The target is a DUF4136 domain-containing protein from Alphaproteobacteria.

Target sequence: MMRQGFKILLLLSALTVAACAKTFEADVARFHRLEQPAGKSITIMPIDPEKKGSLEFEQYASLVRAQLIDAGYRPTEDNADIRVELDWLVSDGREKIFSRPGYYGGYPYYGGSFYHPYGFRSGFGHGFGGHGFGGYGYGYGGYGGSDVYSVTVYSVRLTLAMLNPQDEVLFEGRADTTLSNTNLPEAMPYLVQAMFSEFPGESGKSQRVELELPKGEDIGY

Starting nanobody, numbered sequentially along the chain: AVQLQASGGGFVQPGGSLRLSCAASGFTIDIYVMGWFRQAPGKEREFVSYILPLTGRTYYEDSVKGRFTISRDNSKNTVYLQMNSLRAEDTATYYCAAAGPFTNLRRPENAAYWGQGTQVTVSS

A model of the two together, with the target as the first chain:
Amino acid sequence: MMRQGFKILLLLSALTVAACAKTFEADVARFHRLEQPAGKSITIMPIDPEKKGSLEFEQYASLVRAQLIDAGYRPTEDNADIRVELDWLVSDGREKIFSRPGYYGGYPYYGGSFYHPYGFRSGFGHGFGGHGFGGYGYGYGGYGGSDVYSVTVYSVRLTLAMLNPQDEVLFEGRADTTLSNTNLPEAMPYLVQAMFSEFPGESGKSQRVELELPKGEDIGY
Amino acid sequence: AVQLQASGGGFVQPGGSLRLSCAASGFTIDIYVMGWFRQAPGKEREFVSYILPLTGRTYYEDSVKGRFTISRDNSKNTVYLQMNSLRAEDTATYYCAAAGPFTNLRRPENAAYWGQGTQVTVSS
Repeated sequence: MMRQGFKILLLLSALTVAACAKTFEADVARFHRLEQPAGKSITIMPIDPEKKGSLEFEQYASLVRAQLIDAGYRPTEDNADIRVELDWLVSDGREKIFSRPGYYGGYPYYGGSFYHPYGFRSGFGHGFGGHGFGGYGYGYGGYGGSDVYSVTVYSVRLTLAMLNPQDEVLFEGRADTTLSNTNLPEAMPYLVQAMFSEFPGESGKSQRVELELPKGEDIGY
Repeated sequence: AVQLQASGGGFVQPGGSLRLSCAASGFTIDIYVMGWFRQAPGKEREFVSYILPLTGRTYYEDSVKGRFTISRDNSKNTVYLQMNSLRAEDTATYYCAAAGPFTNLRRPENAAYWGQGTQVTVSS
């Protein structure tokens, strides 16, 4: 006569923090007919002559130069096999309108507002995450319903062209992103990295490139 | 059928301005190098300007630099040539052209498609 063993496993759900890693995102498009680099020489020049010799241009060109070295090209200051034209554009700021649930009545506020009245602490750390348990006085009264707010956003475009000495285009690339500020020096390394993701890539394909950001870095994303 | 329809020509006094338009049909300009050429009577067709499809990088013949601006609007499938500070020597029939990606569109033989011309006449 067989006795059935009673197995009761306490399956403690691991605390699942559904925090998405913060990512830099850019839309990248490239057209090219690049051959093997074979140590071909490159020089990087601005399209806008007012940028020539500027510290900002030289900073961004150094990022592009590093990527081209990794791809197998050799930088030069003389007659290059390939002229690399680098430019960037920043839009005027535009307001992007958001709607979020009203936080009066104790619900978490989308957009990172933290109010920690009674019942919100420890087990009540209620960033956005779909938790309803933390409705403990997050609001301080007022009209229920949606709050409307705005964020100023800027479109940023990096462009890269590679031309032979006959001014024939070998590569044309564009990387587009949106920033909440115009802090280009902090964002540009990531925009350049996105441009060179799997470089030179398949010609004629557009892709969204996602790059993880270091913890605590704020580049206006 | 592939067509490039140029318009916006006319008569203008020296120092005046005109804006030419080139509307494409039968294809989208999104991946094409687009440009303008001009031809005066008894002369060869000469390069004016072209614009790359992805970067929007522009190229100009030396005599028009600073006076002419090429632009593209892919949503309207149209290319423009803004001509400022016009001179008598700018008098010509203006042609828009299209070529595949990677084309150096400085020479007429590199164009794949041509528009019908629009006349620009600059005289006092």

All structures and changes in binding here come from computation, not measurement.

Round 1 is Y59W in the binder's CDR2, where the tyrosine only grazes target L163. The result is likely a far better binder than the start, and it becomes the current lead. W59 rests against target L163 and hydrogen bonds to target D167, probably because the larger indole can cover the leucine while offering its NH to the aspartate.

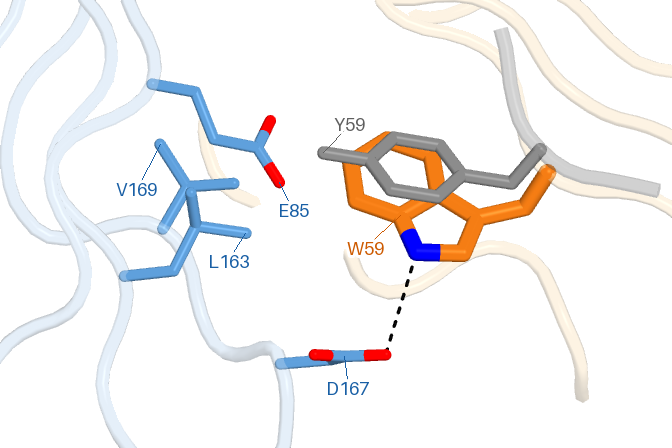
Y59W, with the old side chain in gray, the new one in orange, and target E85, L163, D167 and V169 in blue. Only one of the repeated predictions is pictured each time, with dashes for its possible hydrogen bonds; some don't hold up in repeat predictions, and the text doesn't count them.

Round 2 combines L54K, R57Y and N104Y. In CDR2, L54 nestles among target A29, R30, F31, E172 and R174, while R57 forms a salt bridge with target E85. N104 in CDR3 has no stable contact. Relative to the current lead, predicted binding deteriorates sharply. The variant cannot be placed reliably, so losing the hydrophobic fit and the salt bridge is only a plausible explanation.

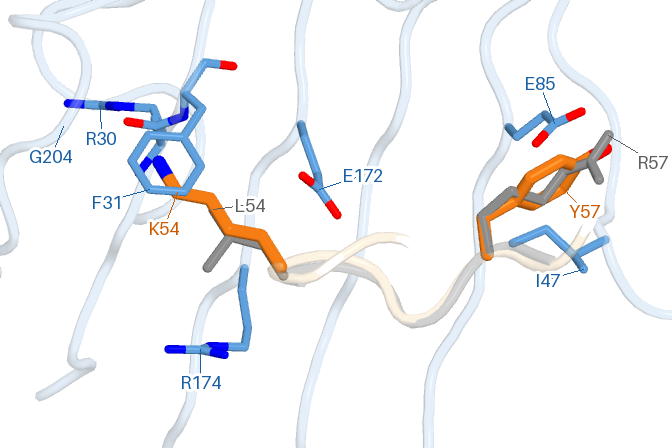
L54K and R57Y laid onto the earlier design's pose, with target R30, F31, E85, E172 and R174.

Round 3 is R106K, at a CDR3 arginine that brushes target D167. In this model, it appears to leave the binder about as good as before, so R106 stays. The lysine makes a salt bridge with target D167, but that may only repay the cost of shedding water and ordering a flexible side chain.

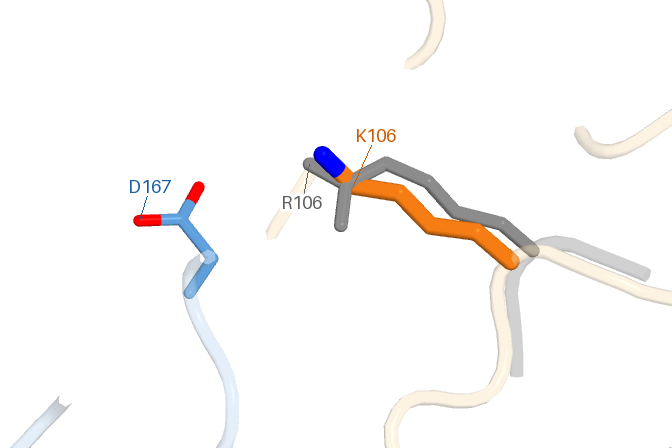
R106K beside target D167.

Round 4 brings P53S, T55S and N104R. In CDR2, P53 leans on target F31, and T55 touches target T159 and hydrogen bonds to target E172 through both backbone and side chain. N104 has no regular partner. With these mutations, the binder is expected to bind much more loosely, and the lead stands. No dependable pose emerges, though two serines could make CDR2 too flexible.

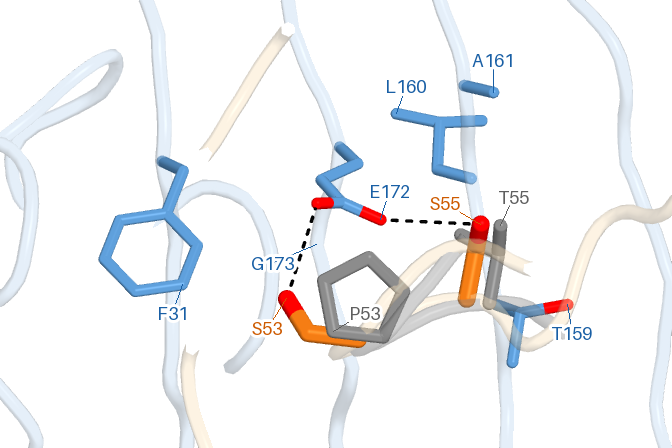
T55S and P53S, with target F31, T159, A161 and E172.

Round 5 tries W59Y, G100E and F102L. W59 contacts target L163 and D167. In CDR3, G100 makes no lasting contact and F102 lies against target F31, H32 and R33. The binder is now predicted to bind far more readily, so all three mutations pass into the current lead.

L102 keeps those neighbors, adds target V169 and makes a backbone hydrogen bond to target R33. Y59 hydrogen bonds to the backbone of target D167, binder R57 picks up target L163, and E100 finds no steady partner. Leucine may let the loop settle closer than the rigid ring does, but no single mutation can take the credit.

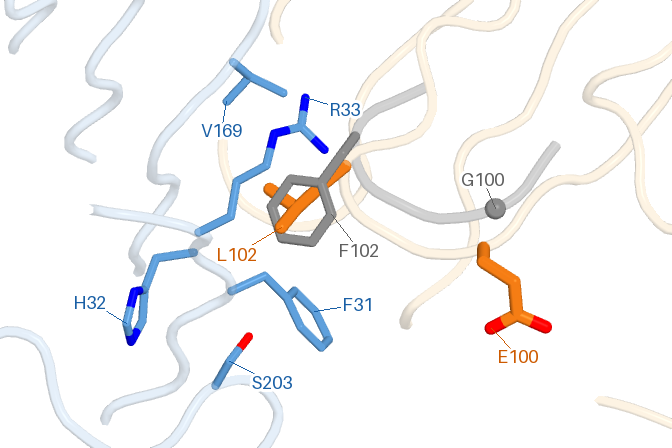
F102L and G100E, with target F31, H32, R33, V169 and S203.

Round 6 changes CDR2 with L54F, T55S and R57Y. L54 occupies the patch around target F31, T55 touches target T159 and E172, and R57 reaches target E85 and L163. This is likely a far poorer binder than the current lead, and it is dropped. F54 trades target R30 for G173, S55 keeps its hydrogen bonds but loses target T159, and Y57 gives up the salt bridge. Binder Y59 also loses its hydrogen bond. The missing methyl, lost charge and added bulk could each contribute.

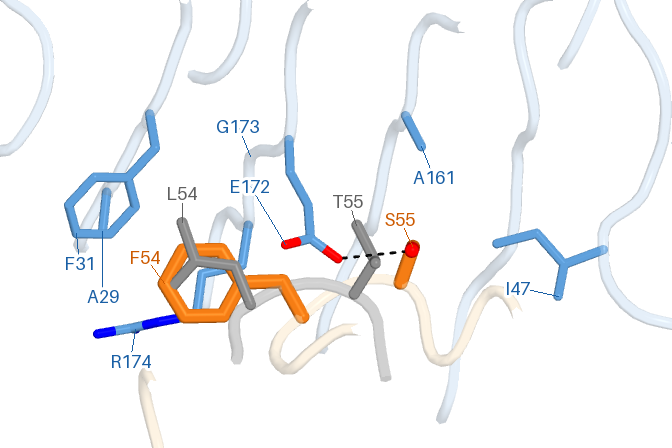
L54F and T55S, with target A29, F31, E172, G173 and R174.

Round 7 makes L102F, T103G and R107N in CDR3. Of these, only L102 consistently touches the target, at F31, H32, R33 and V169. Against the current lead, computed binding deteriorates greatly, so none is kept. The pose shifts, F102 lacks the target V169 contact and the backbone hydrogen bond, and binder R57 no longer lies against target E85 or L163. This fits a preference for leucine at 102, although the other mutations may disturb the loop themselves.

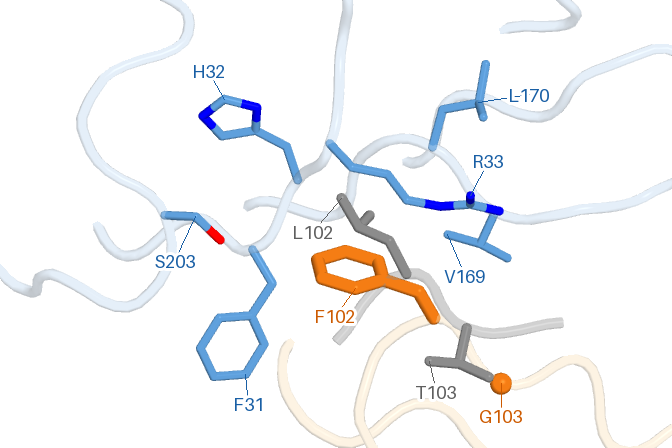
L102F and T103G, with target F31, H32, R33 and V169.

Round 8 is I31T, at a CDR1 isoleucine that touches target F31. It appears to leave the modelled binder no better or worse, and I31 stays. Threonine reaches the same ring, suggesting that this contact does not need a fully hydrophobic side chain.

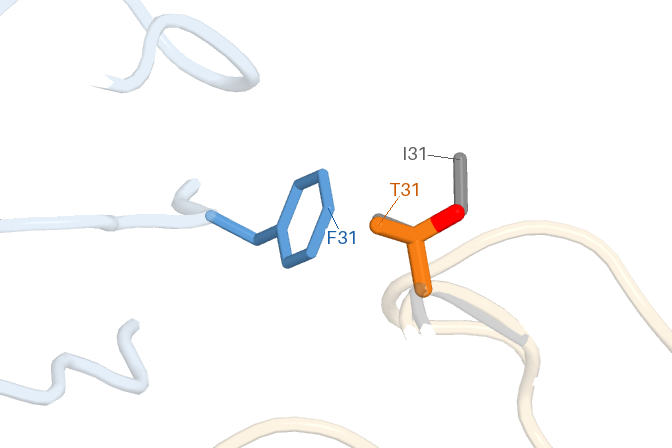
Binder mutation I31T beside target F31.

Round 9 combines R57A, Y59F and L102H. R57 pairs with target E85, Y59 hydrogen bonds to the backbone of target D167, and L102 sits between target F31 to R33 and V169. With these in place, the binder is expected to hold on far more loosely, so the lead is unchanged. There is no trustworthy pose to inspect. Removing a charge and a hydroxyl while making position 102 polar may weaken several contacts at once.

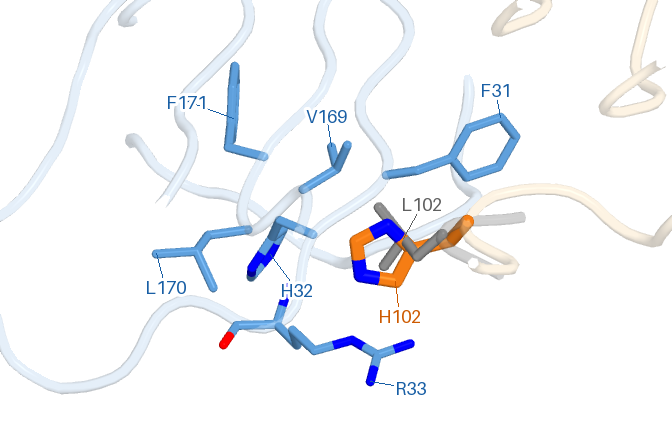
L102H, with target F31, H32, R33 and V169.

Round 10 tries I31T, P53V and P101A. Binder I31 and the CDR3 residue P101 both touch target F31, while P53 meets target E172 in this lead. The binder is now predicted to bind much less readily, and the variant is set aside. T31 and A101 still reach target F31, but V53 loses steady contact. Binder L54 also loses target A29 and R30, along with its backbone hydrogen bond to target E172. Since I31T alone is neutral, suspicion falls on replacing the prolines, which probably shape their loops.

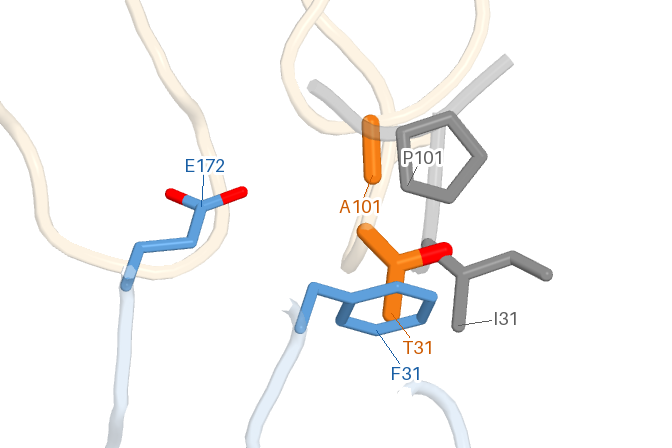
P101A and I31T, with target F31 and E172.

Round 11 is P101F alone, replacing the proline that rests on target F31. It is likely a much poorer binder than the current lead, so P101 stays. F101 still touches target F31, and binder P53 now does too, so the contacts do not explain the drop. Proline's backbone constraint may be what counts.

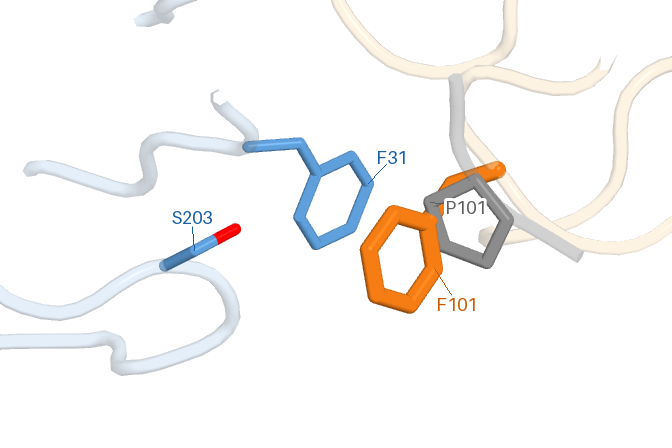
P101F, with target F31 and S203.

Round 12 applies Y59W to the current lead, whose tyrosine hydrogen bonds to the backbone of target D167. Predicted binding improves, and this variant takes over as the lead. W59 covers target L163 and V169 and hydrogen bonds to target D167, while binder R57 leaves target L163. As in round 1, the indole seems well suited to a hydrophobic patch with an acceptor at its edge.

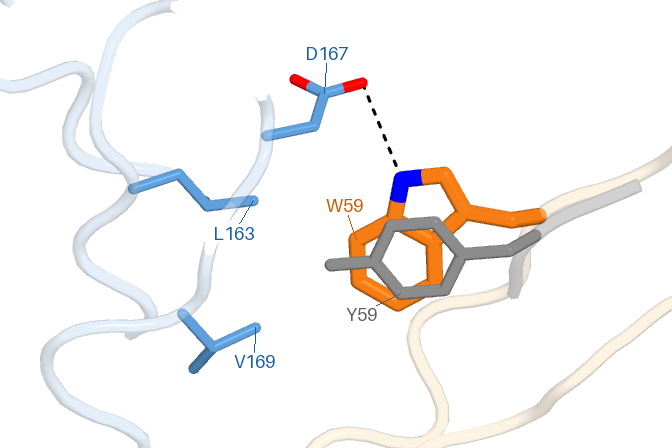
Y59W, with target L163, D167 and V169.

Round 13 is I31L, again at the isoleucine next to target F31. In the model, the binder comes out about the same, and I31 is retained. Leucine keeps the contact, which suggests that exact side-chain shape matters little here.

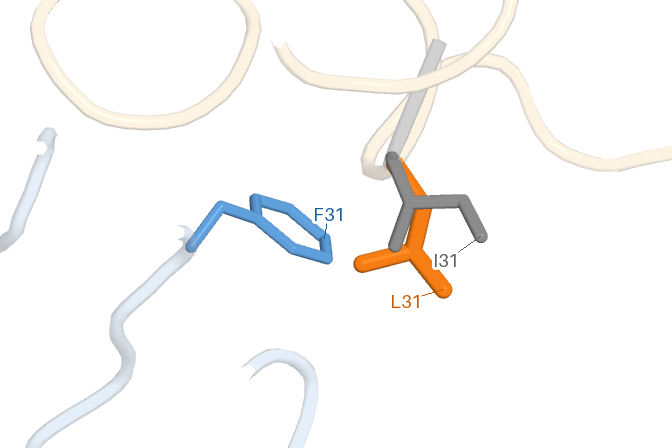
Binder mutation I31L beside target F31.

Round 14 is P53R, at the CDR2 proline touching target E172. With arginine there, the binder is expected to bind more loosely, so P53 stays. R53 lies against target F31 but comes close to the positive charge of target R174. Repulsion or lost loop rigidity may outweigh a new salt bridge between binder R106 and target D167.

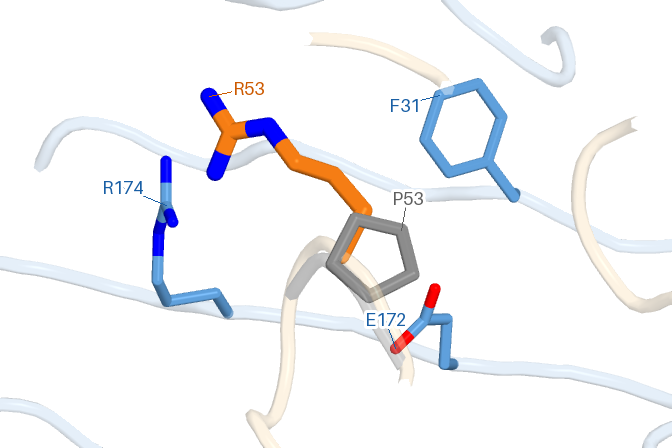
P53R, with target F31, E172 and R174.

The best design overall is the round 12 variant, which differs from the start by Y59W, G100E and F102L. It is predicted to bind far better than the start, with a confidently modelled interface.

Final sequence: AVQLQASGGGFVQPGGSLRLSCAASGFTIDIYVMGWFRQAPGKEREFVSYILPLTGRTWYEDSVKGRFTISRDNSKNTVYLQMNSLRAEDTATYYCAAAEPLTNLRRPENAAYWGQGTQVTVSS

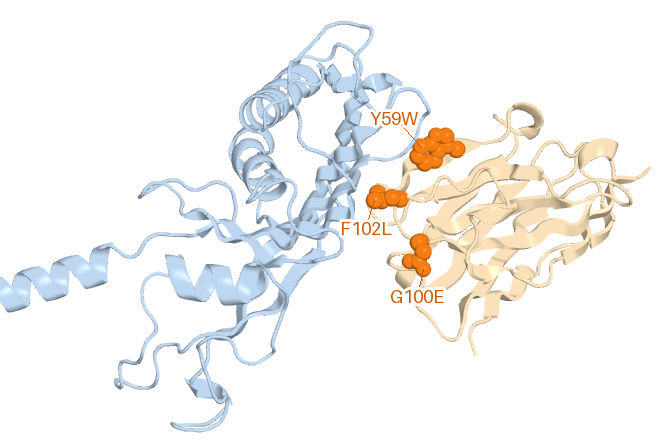
The whole final complex, with the target in pale blue, the binder in pale orange and side chains that differ from the start as orange spheres.

For this target, the predictions favor an interface carried by CDR2 and CDR3. In CDR2, that means leucine at 54 against the target's F31 patch, threonine at 55 hydrogen bonding to target E172, and arginine at 57 pairing with target E85, though these positions are changed only in combinations. Binder L52 also touches target V169 and E172 but is never varied. Tryptophan at 59 has the cleanest support, helping on its own in two backgrounds. In CDR3, the favored residues are proline at 101 and leucine at 102, with the caveat that the leucine arrives together with E100.

Binder position 31 tolerates isoleucine, leucine or threonine, and 106 takes arginine or lysine. The predictions argue against replacing P53 or P101, placing a positive charge near target R174, or changing several CDR2 contacts at once. An extra salt bridge to target D167 brings no predicted gain by itself.